The target is a bacterial four-helix bundle protein, shown here as a sequence that may be one domain of it. The binding site runs along its helices and takes in a few loop residues, presenting a mix of nonpolar and charged side chains.

Target sequence: MMGARNYKDLLAWQKSMDLVEACYKLTMNFPATERYGLTDQLRRAAVSIPANIAEGQGRHYEAEFVRFLYIASGSLAELETHIYIAQRLGYLGLLETDQLLENAAEIGRMLNGLISSQKKKLAGQ

The starting design is a 63-residue minibinder with two helices: MDEEERFREIRERIAWLERKIEELEKEMENSGSSPGSEIELAWFKELLEMLKRLLEEFMAEDS

Here is the predicted structure of the unmutated complex.
């Protein structure tokens, strides 16, 4: 299977794609003045999560995968910050904020598990 | 602002992705593919398909 990658089978990738869709849907209601501000920053942080999972997963080198998983974790933290900012500015309601943050927390637990698993493999080498 | 302005960011990102995909495909034809370019191409195509679907959904909801 030329060009095939297994990252689409990772639950973390699948859930992060769902989070991207949710972020795009909810930011459609943000004020037009935020189009190239908070809306853009929030969407970019969200997209970066599955992008880095995909980039890392296709390697035979566990150290490279861990590196990209840490980058994805950083993007997740950035996204969470933007979600809190949006809530404080009144662009997101409490229920919407709680839903996005719970989805983000679930992805965070999946990333931590993958990182721990891969680091154990590296230490055993 | 009208509907066109509301969807402008998504449309611009779709156009950017279409251009990047075309550029990558030409590079791969001329120089051969690599694991890095194959991963990037696949990712851009996944993101493009998602954004096109979302744009259609948003436009249908606004009609």
């Amino acid at each position: 299977m030329m060009g095939a990658r297994n990252y689409k089978d990772l639950l973390a990738w699948q859930k992060s794609m769902d989070l991207v869709e949710a972020c795009y849907k909810l930011t459609m209601n943000f004020p037009a003045t935020e189009r190239y501000g908070l809306t853009d920053q929030l969407r970019r942080a969200a997209v970066s999560i599955p992008a880095n999972i995909a980039e890392g997963q296709g390697r035979h080198y566990e150290a490279e995968f861990v590196r990209f998983l840490y980058i994805a974790s950083g993007s997740l933290a950035e996204l969470e910050t933007h979600i809190y900012i949006a809530q404080r500015l009144g662009y997101l309601g409490l229920l919407e904020t709680d839903q996005l943050l719970e989805n983000a927390a679930e992805i965070g637990r999946m990333l931590n598990g993958l990182i721990s698993s891969q680091k154990k493999k590296l230490a055993g080498q | 602002m009208d509907e066109e302005e509301r969807f402008r960011e998504i449309r611009e990102r779709i156009a950017w992705l279409e251009r990047k995909i075309e550029e990558l495909e030409k590079e791969m034809e001329n120089s051969g593919s690599s694991p890095g370019s194959e991963i990037e191409l696949a990712w851009f195509k996944e993101l493009l398909e998602m954004l096109k679907r979302l744009l259609e959904e948003f436009m249908a909801e606004d009609s």

All structures and binding outcomes here are computed predictions, and none comes from an experiment. Each trial mutates the best design so far, called the reference.

## Trial 1: W43L

The W43L change is predicted to help binding greatly, and the variant becomes the reference. On binder helix 2, tryptophan lies against target W13, M17, V47, P50 and A51, whereas leucine meets target L10, W13 and A54. The binder shifts, and its E9 gains a hydrogen bond to target Y24, although two salt bridges are lost elsewhere. The smaller side chain may let both helices settle more favorably.

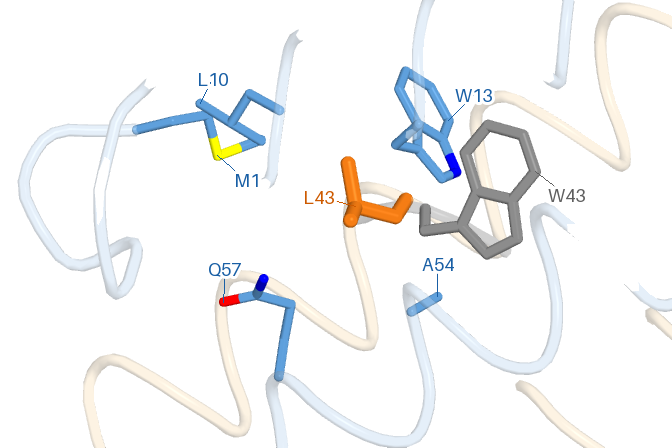
W43L, with the old side chain gray, the new one orange, and target residues including L10, W13 and A54 blue. Each close-up shows one of several predicted models, with close polar atoms joined by dashes; only those that persist from model to model count as bonds in the text.

## Trial 2: R6E, S34N, L54A

The predicted effect of R6E, S34N and L54A on affinity is strongly detrimental. No reliable pose emerges. In the reference, binder R6 and S34 only graze the target, while L54 rests on target E21, Y24 and K25. Losing that packing is a plausible cause, though it is not isolated.

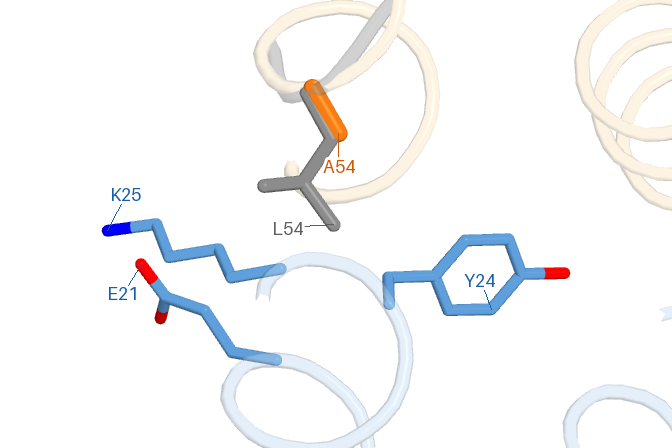
L54A overlaid on the reference pose, beside target E21, Y24 and K25.

## Trial 3: G36N

The computed affinity of the G36N variant comes out far behind the reference. Glycine, near the start of binder helix 2, skims target Q57 and G58, while asparagine skims target E55 and R59. These light contacts explain little, but the binder also moves, breaking its E9 hydrogen bond to target Y24.

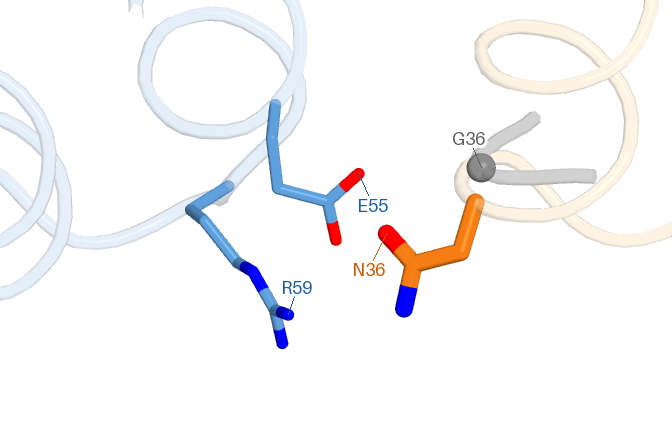
G36N near target E55 and R59.

## Trial 4: R6Q, E9M, E57D

Together, R6Q, E9M and E57D sharply reduce predicted affinity. Binder Q6 gains a hydrogen bond to target R43, and D57 makes no lasting contact. On helix 1, methionine cannot reproduce E9's hydrogen bond to target Y24 or its salt bridge with target R43, which may be the main cost.

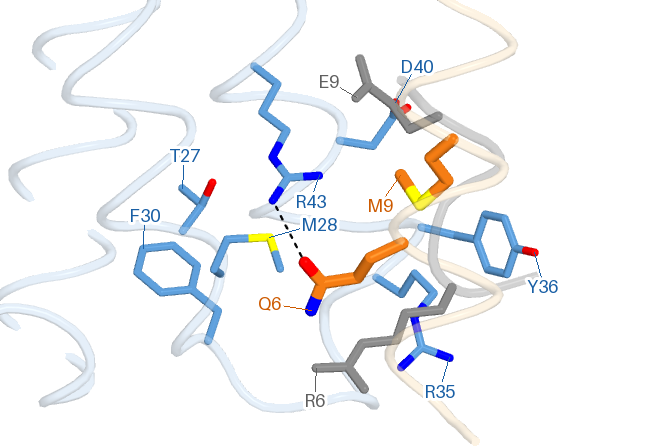
E9M and R6Q among target M28, R35, D40 and R43.

## Trial 5: F44H

The F44H variant is expected to lose much of its affinity. Phenylalanine on binder helix 2 covers target A51 and A54, but histidine holds no stable contact and the pose changes. These small nonpolar residues probably suit a hydrophobic ring better than a polar one.

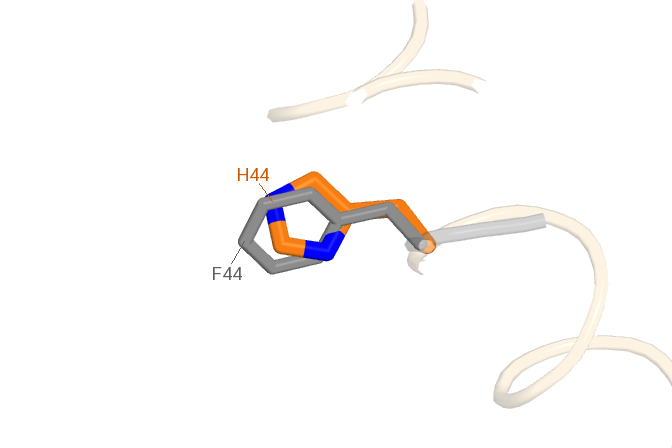
F44H, with no target residue near enough to draw.

## Trial 6: E9L

E9L makes for a much worse binder in the predictions. Leucine lies against target R35, Y36 and D40 in a shifted pose, without glutamate's polar bonds to target Y24 and R43. This single mutation suggests that those bonds outweigh any repulsion between the glutamate and target D40.

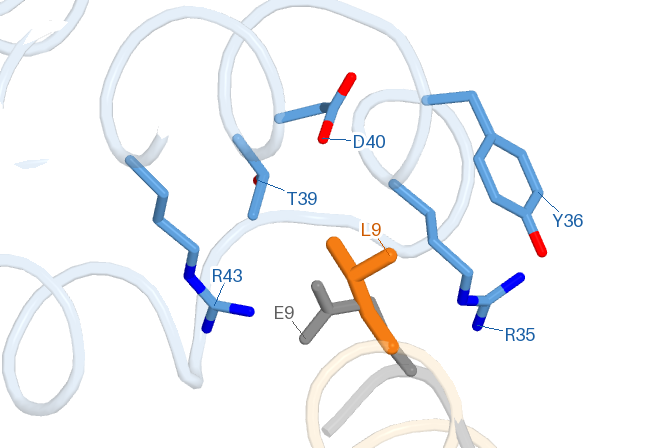
E9L beside target R35, Y36, D40 and R43.

## Trial 7: E5N, L51M, L54V

The combined E5N, L51M and L54V change is predicted to hurt binding badly. The variant cannot be placed with confidence. In the reference, binder E5 touches target Y36, and both leucines contact target Y24. Reshaping two neighbors of that ring may spoil the fit, but the three effects cannot be separated.

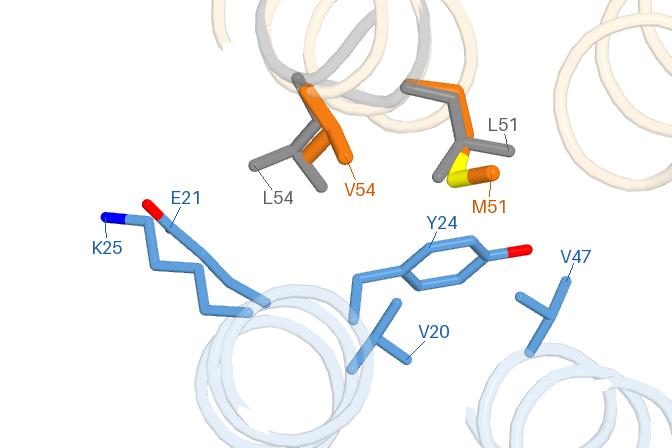
L54V and L51M overlaid on the reference pose, near target E21, Y24 and K25.

## Trial 8: R6E, I39T, M50L

The expected effect of R6E, I39T and M50L on affinity is beneficial, and all three enter the reference. Each keeps its partners: binder E6 brushes target M28 and R35, T39 meets target Q57, and L50 sits on target M17, V20 and E21. Elsewhere, binder R13 gains a hydrogen bond to the backbone of target D40, and binder L47 reaches target A51. No single mutation can take the credit, but R6E now looks a less likely culprit in trial 2.

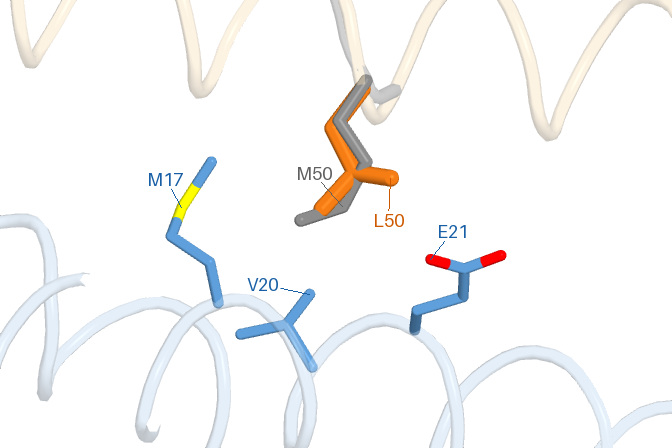
M50L against target M17, V20 and E21.

## Trial 9: L50N

Set against the new reference, the modelled affinity of L50N falls far behind. There is no dependable pose to inspect. Leucine covers target M17, V20 and E21, and a shorter, polar amide is probably a poor match for this largely hydrophobic patch.

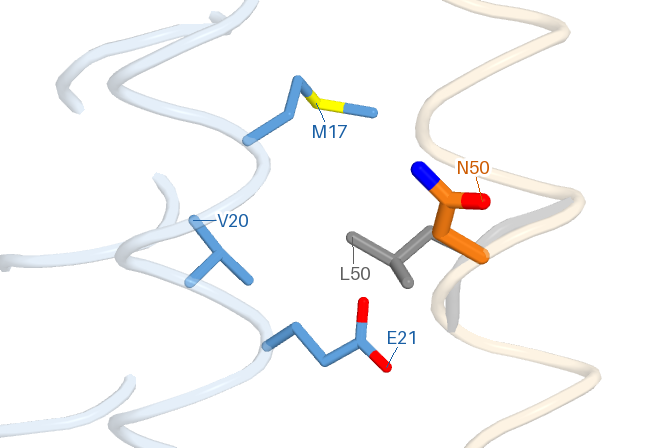
L50N overlaid on the reference pose, with target M17, V20 and E21.

## Trial 10: S34D, G36N, F44H

The S34D, G36N and F44H substitutions reduce predicted affinity. Binder D34 and N36 add hydrogen bonds to target H60 and the target R59 backbone, respectively, while binder R13 loses its bond to the target D40 backbone. Histidine stays on target A51 and A54 this time, yet trial 5 makes it the leading suspect.

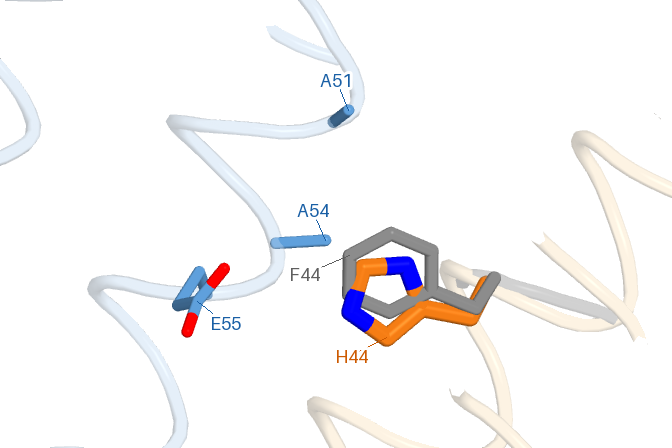
F44H beside target A51, A54 and E55.

## Trial 11: D2E, W16E, S34D

The variant with D2E, W16E and S34D is expected to keep about the same affinity, so the reference stands. None of the original residues holds a steady contact. Afterward, binder E2 and D34, both in loops, merely graze target R35 and H60, and E16 remains unengaged. Such peripheral positions appear tolerant.

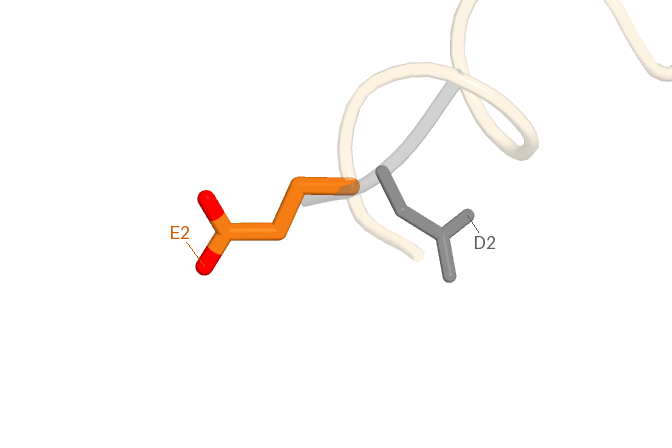
D2E, with no target residue within drawing range.

## Trial 12: E5Q, T39V, L43I

E5Q, T39V and L43I make for a far worse predicted binder. Their partners persist: target Y36 for Q5, target Q57 for V39, and target W13 and A54 for I43. However, binder E40 and L47 lose their packing against target E55 and A51. Isoleucine branches closer to the backbone than leucine and might disturb the fit, but the contacts do not clearly explain so large a loss.

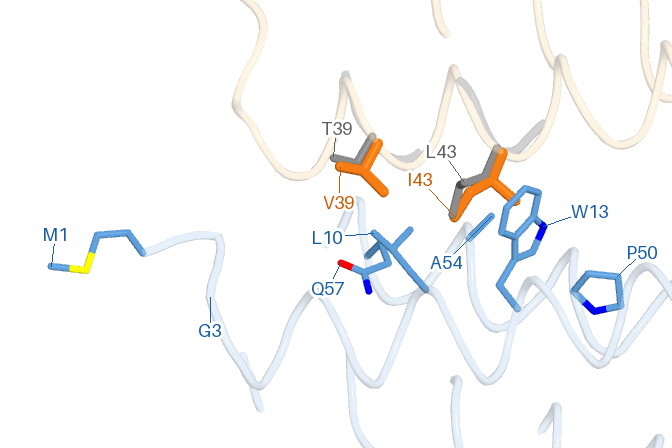
L43I and T39V near target W13, A54 and Q57.

## Trial 13: E9K, L43Q, F58Y

The E9K, L43Q and F58Y changes are predicted to hurt binding severely. No trustworthy pose results, and each could contribute. Lysine reverses the charge facing target R43, glutamine brings polarity to target W13 and A54, and tyrosine adds a hydroxyl where binder F58 meets target Y24, K25 and M28.

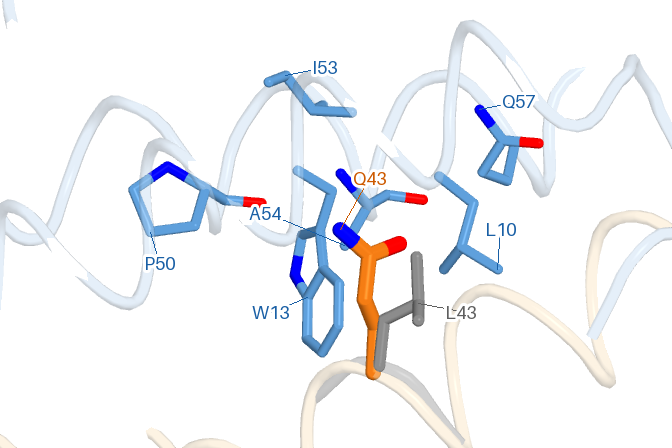
L43Q overlaid on the reference pose, near target L10, W13 and A54.

## Trial 14: L43F

The computed effect of L43F on affinity is heavily detrimental. Phenylalanine leaves target W13 and lies on target P50, A51 and A54. The binder shifts, and its E9 loses the hydrogen bond to target Y24. This echoes the starting tryptophan, suggesting that an aromatic ring here is too bulky for the preferred pose.

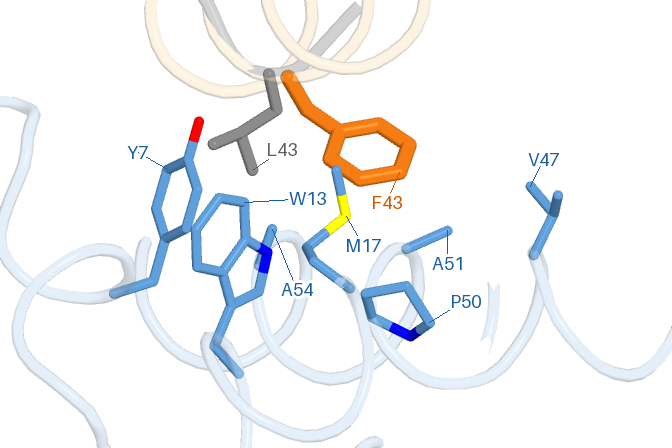
L43F among target Y7, W13, P50, A51 and A54.

## Trial 15: G36N

On the present reference, the predicted affinity of G36N comes out about even, and the mutation is not kept. Where glycine made only glancing contact, asparagine rests on target G58 and hydrogen-bonds to the target R59 backbone. Unlike in trial 3, the pose holds, so the effect seems to depend on the surrounding sequence. This also strengthens the case against F44H in trial 10.

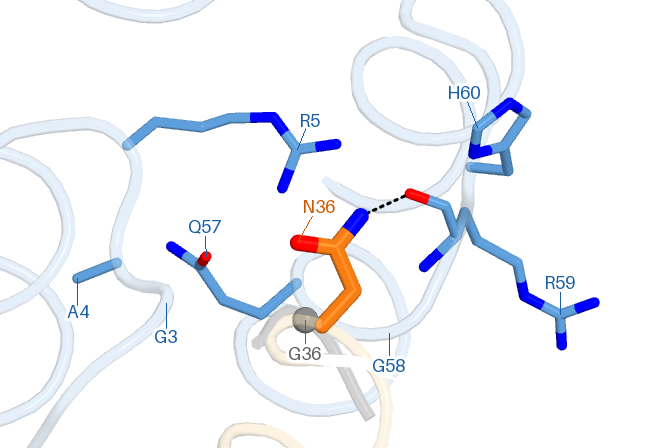
G36N beside target Q57, G58 and R59.

## Trial 16: I10Q, F44L, E57D

The I10Q, F44L and E57D substitutions greatly reduce modelled affinity. The binder's placement becomes uncertain. In the reference, binder I10 touches target Y24 and F44 covers target A51 and A54, while E57 hardly reaches target K25. Weakening the two hydrophobic contacts is a reasonable, unproven explanation.

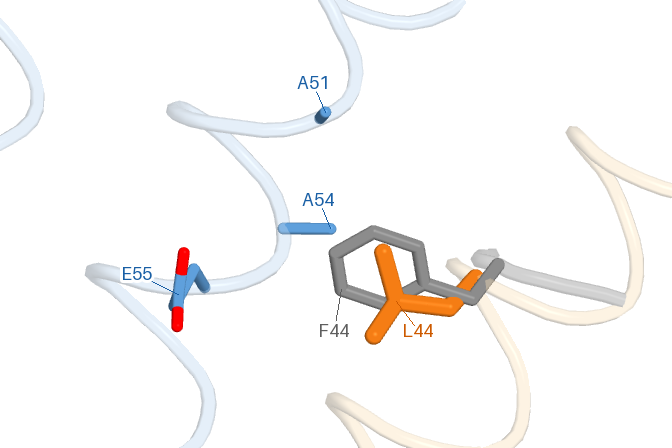
F44L near target A51, A54 and E55.

## Trial 17: K20R

The K20R variant is predicted to roughly match the reference in affinity and is not adopted. Either side chain on binder helix 1 forms a salt bridge with target E55. Arginine also approaches the like-charged target R59, perhaps offsetting new contacts from binder T39 to target G3 and A4.

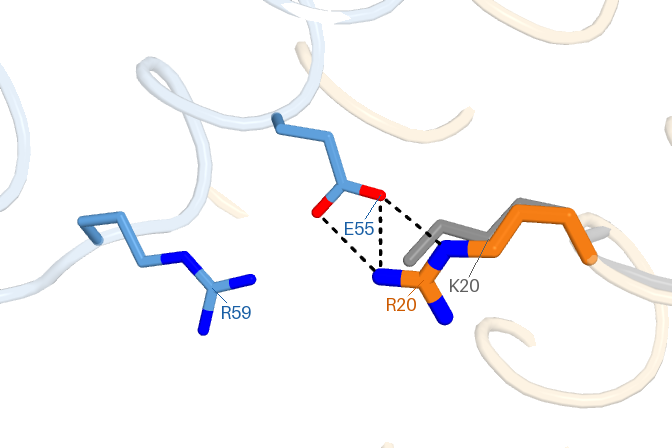
K20R with target E55 and R59.

## What the target wants

The best design is that of trial 8, which carries R6E, I39T, W43L and M50L and is predicted to bind far better than the start.

Final sequence: MDEEEEFREIRERIAWLERKIEELEKEMENSGSSPGSETELALFKELLELLKRLLEEFMAEDS

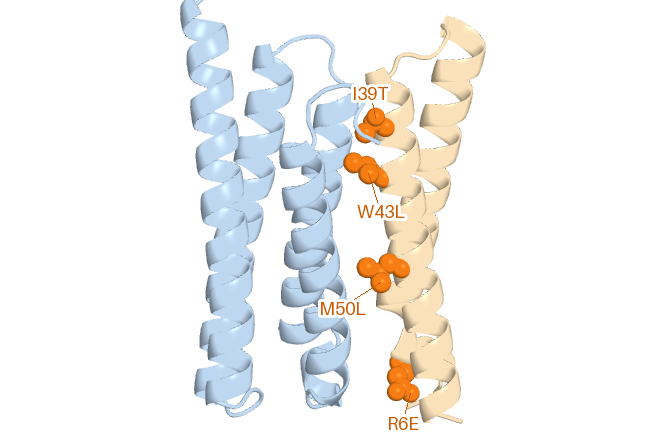
The final complex, with the target pale blue, the binder pale orange, and side chains that differ from the start as orange spheres.

The predictions favor a hydrophobic face on binder helix 2. Leucine suits position 43, against target W13 and A54, and phenylalanine suits position 44, over target A51 and A54. Binder L47 and L50 cover the area around target M17, while binder L51, L54 and F58 gather around target Y24, though the evidence for these last three comes only from contacts and combined mutations.

On helix 1, the predictions favor glutamate at position 9, linking target Y24 and R43, with binder R13 and K20 pairing with target D40 and E55. Peripheral binder positions 2, 16 and 34 appear to leave room for change. The choices to avoid in the binder are an aromatic ring at 43, polar side chains at 44 or 50, and a nonpolar replacement for E9.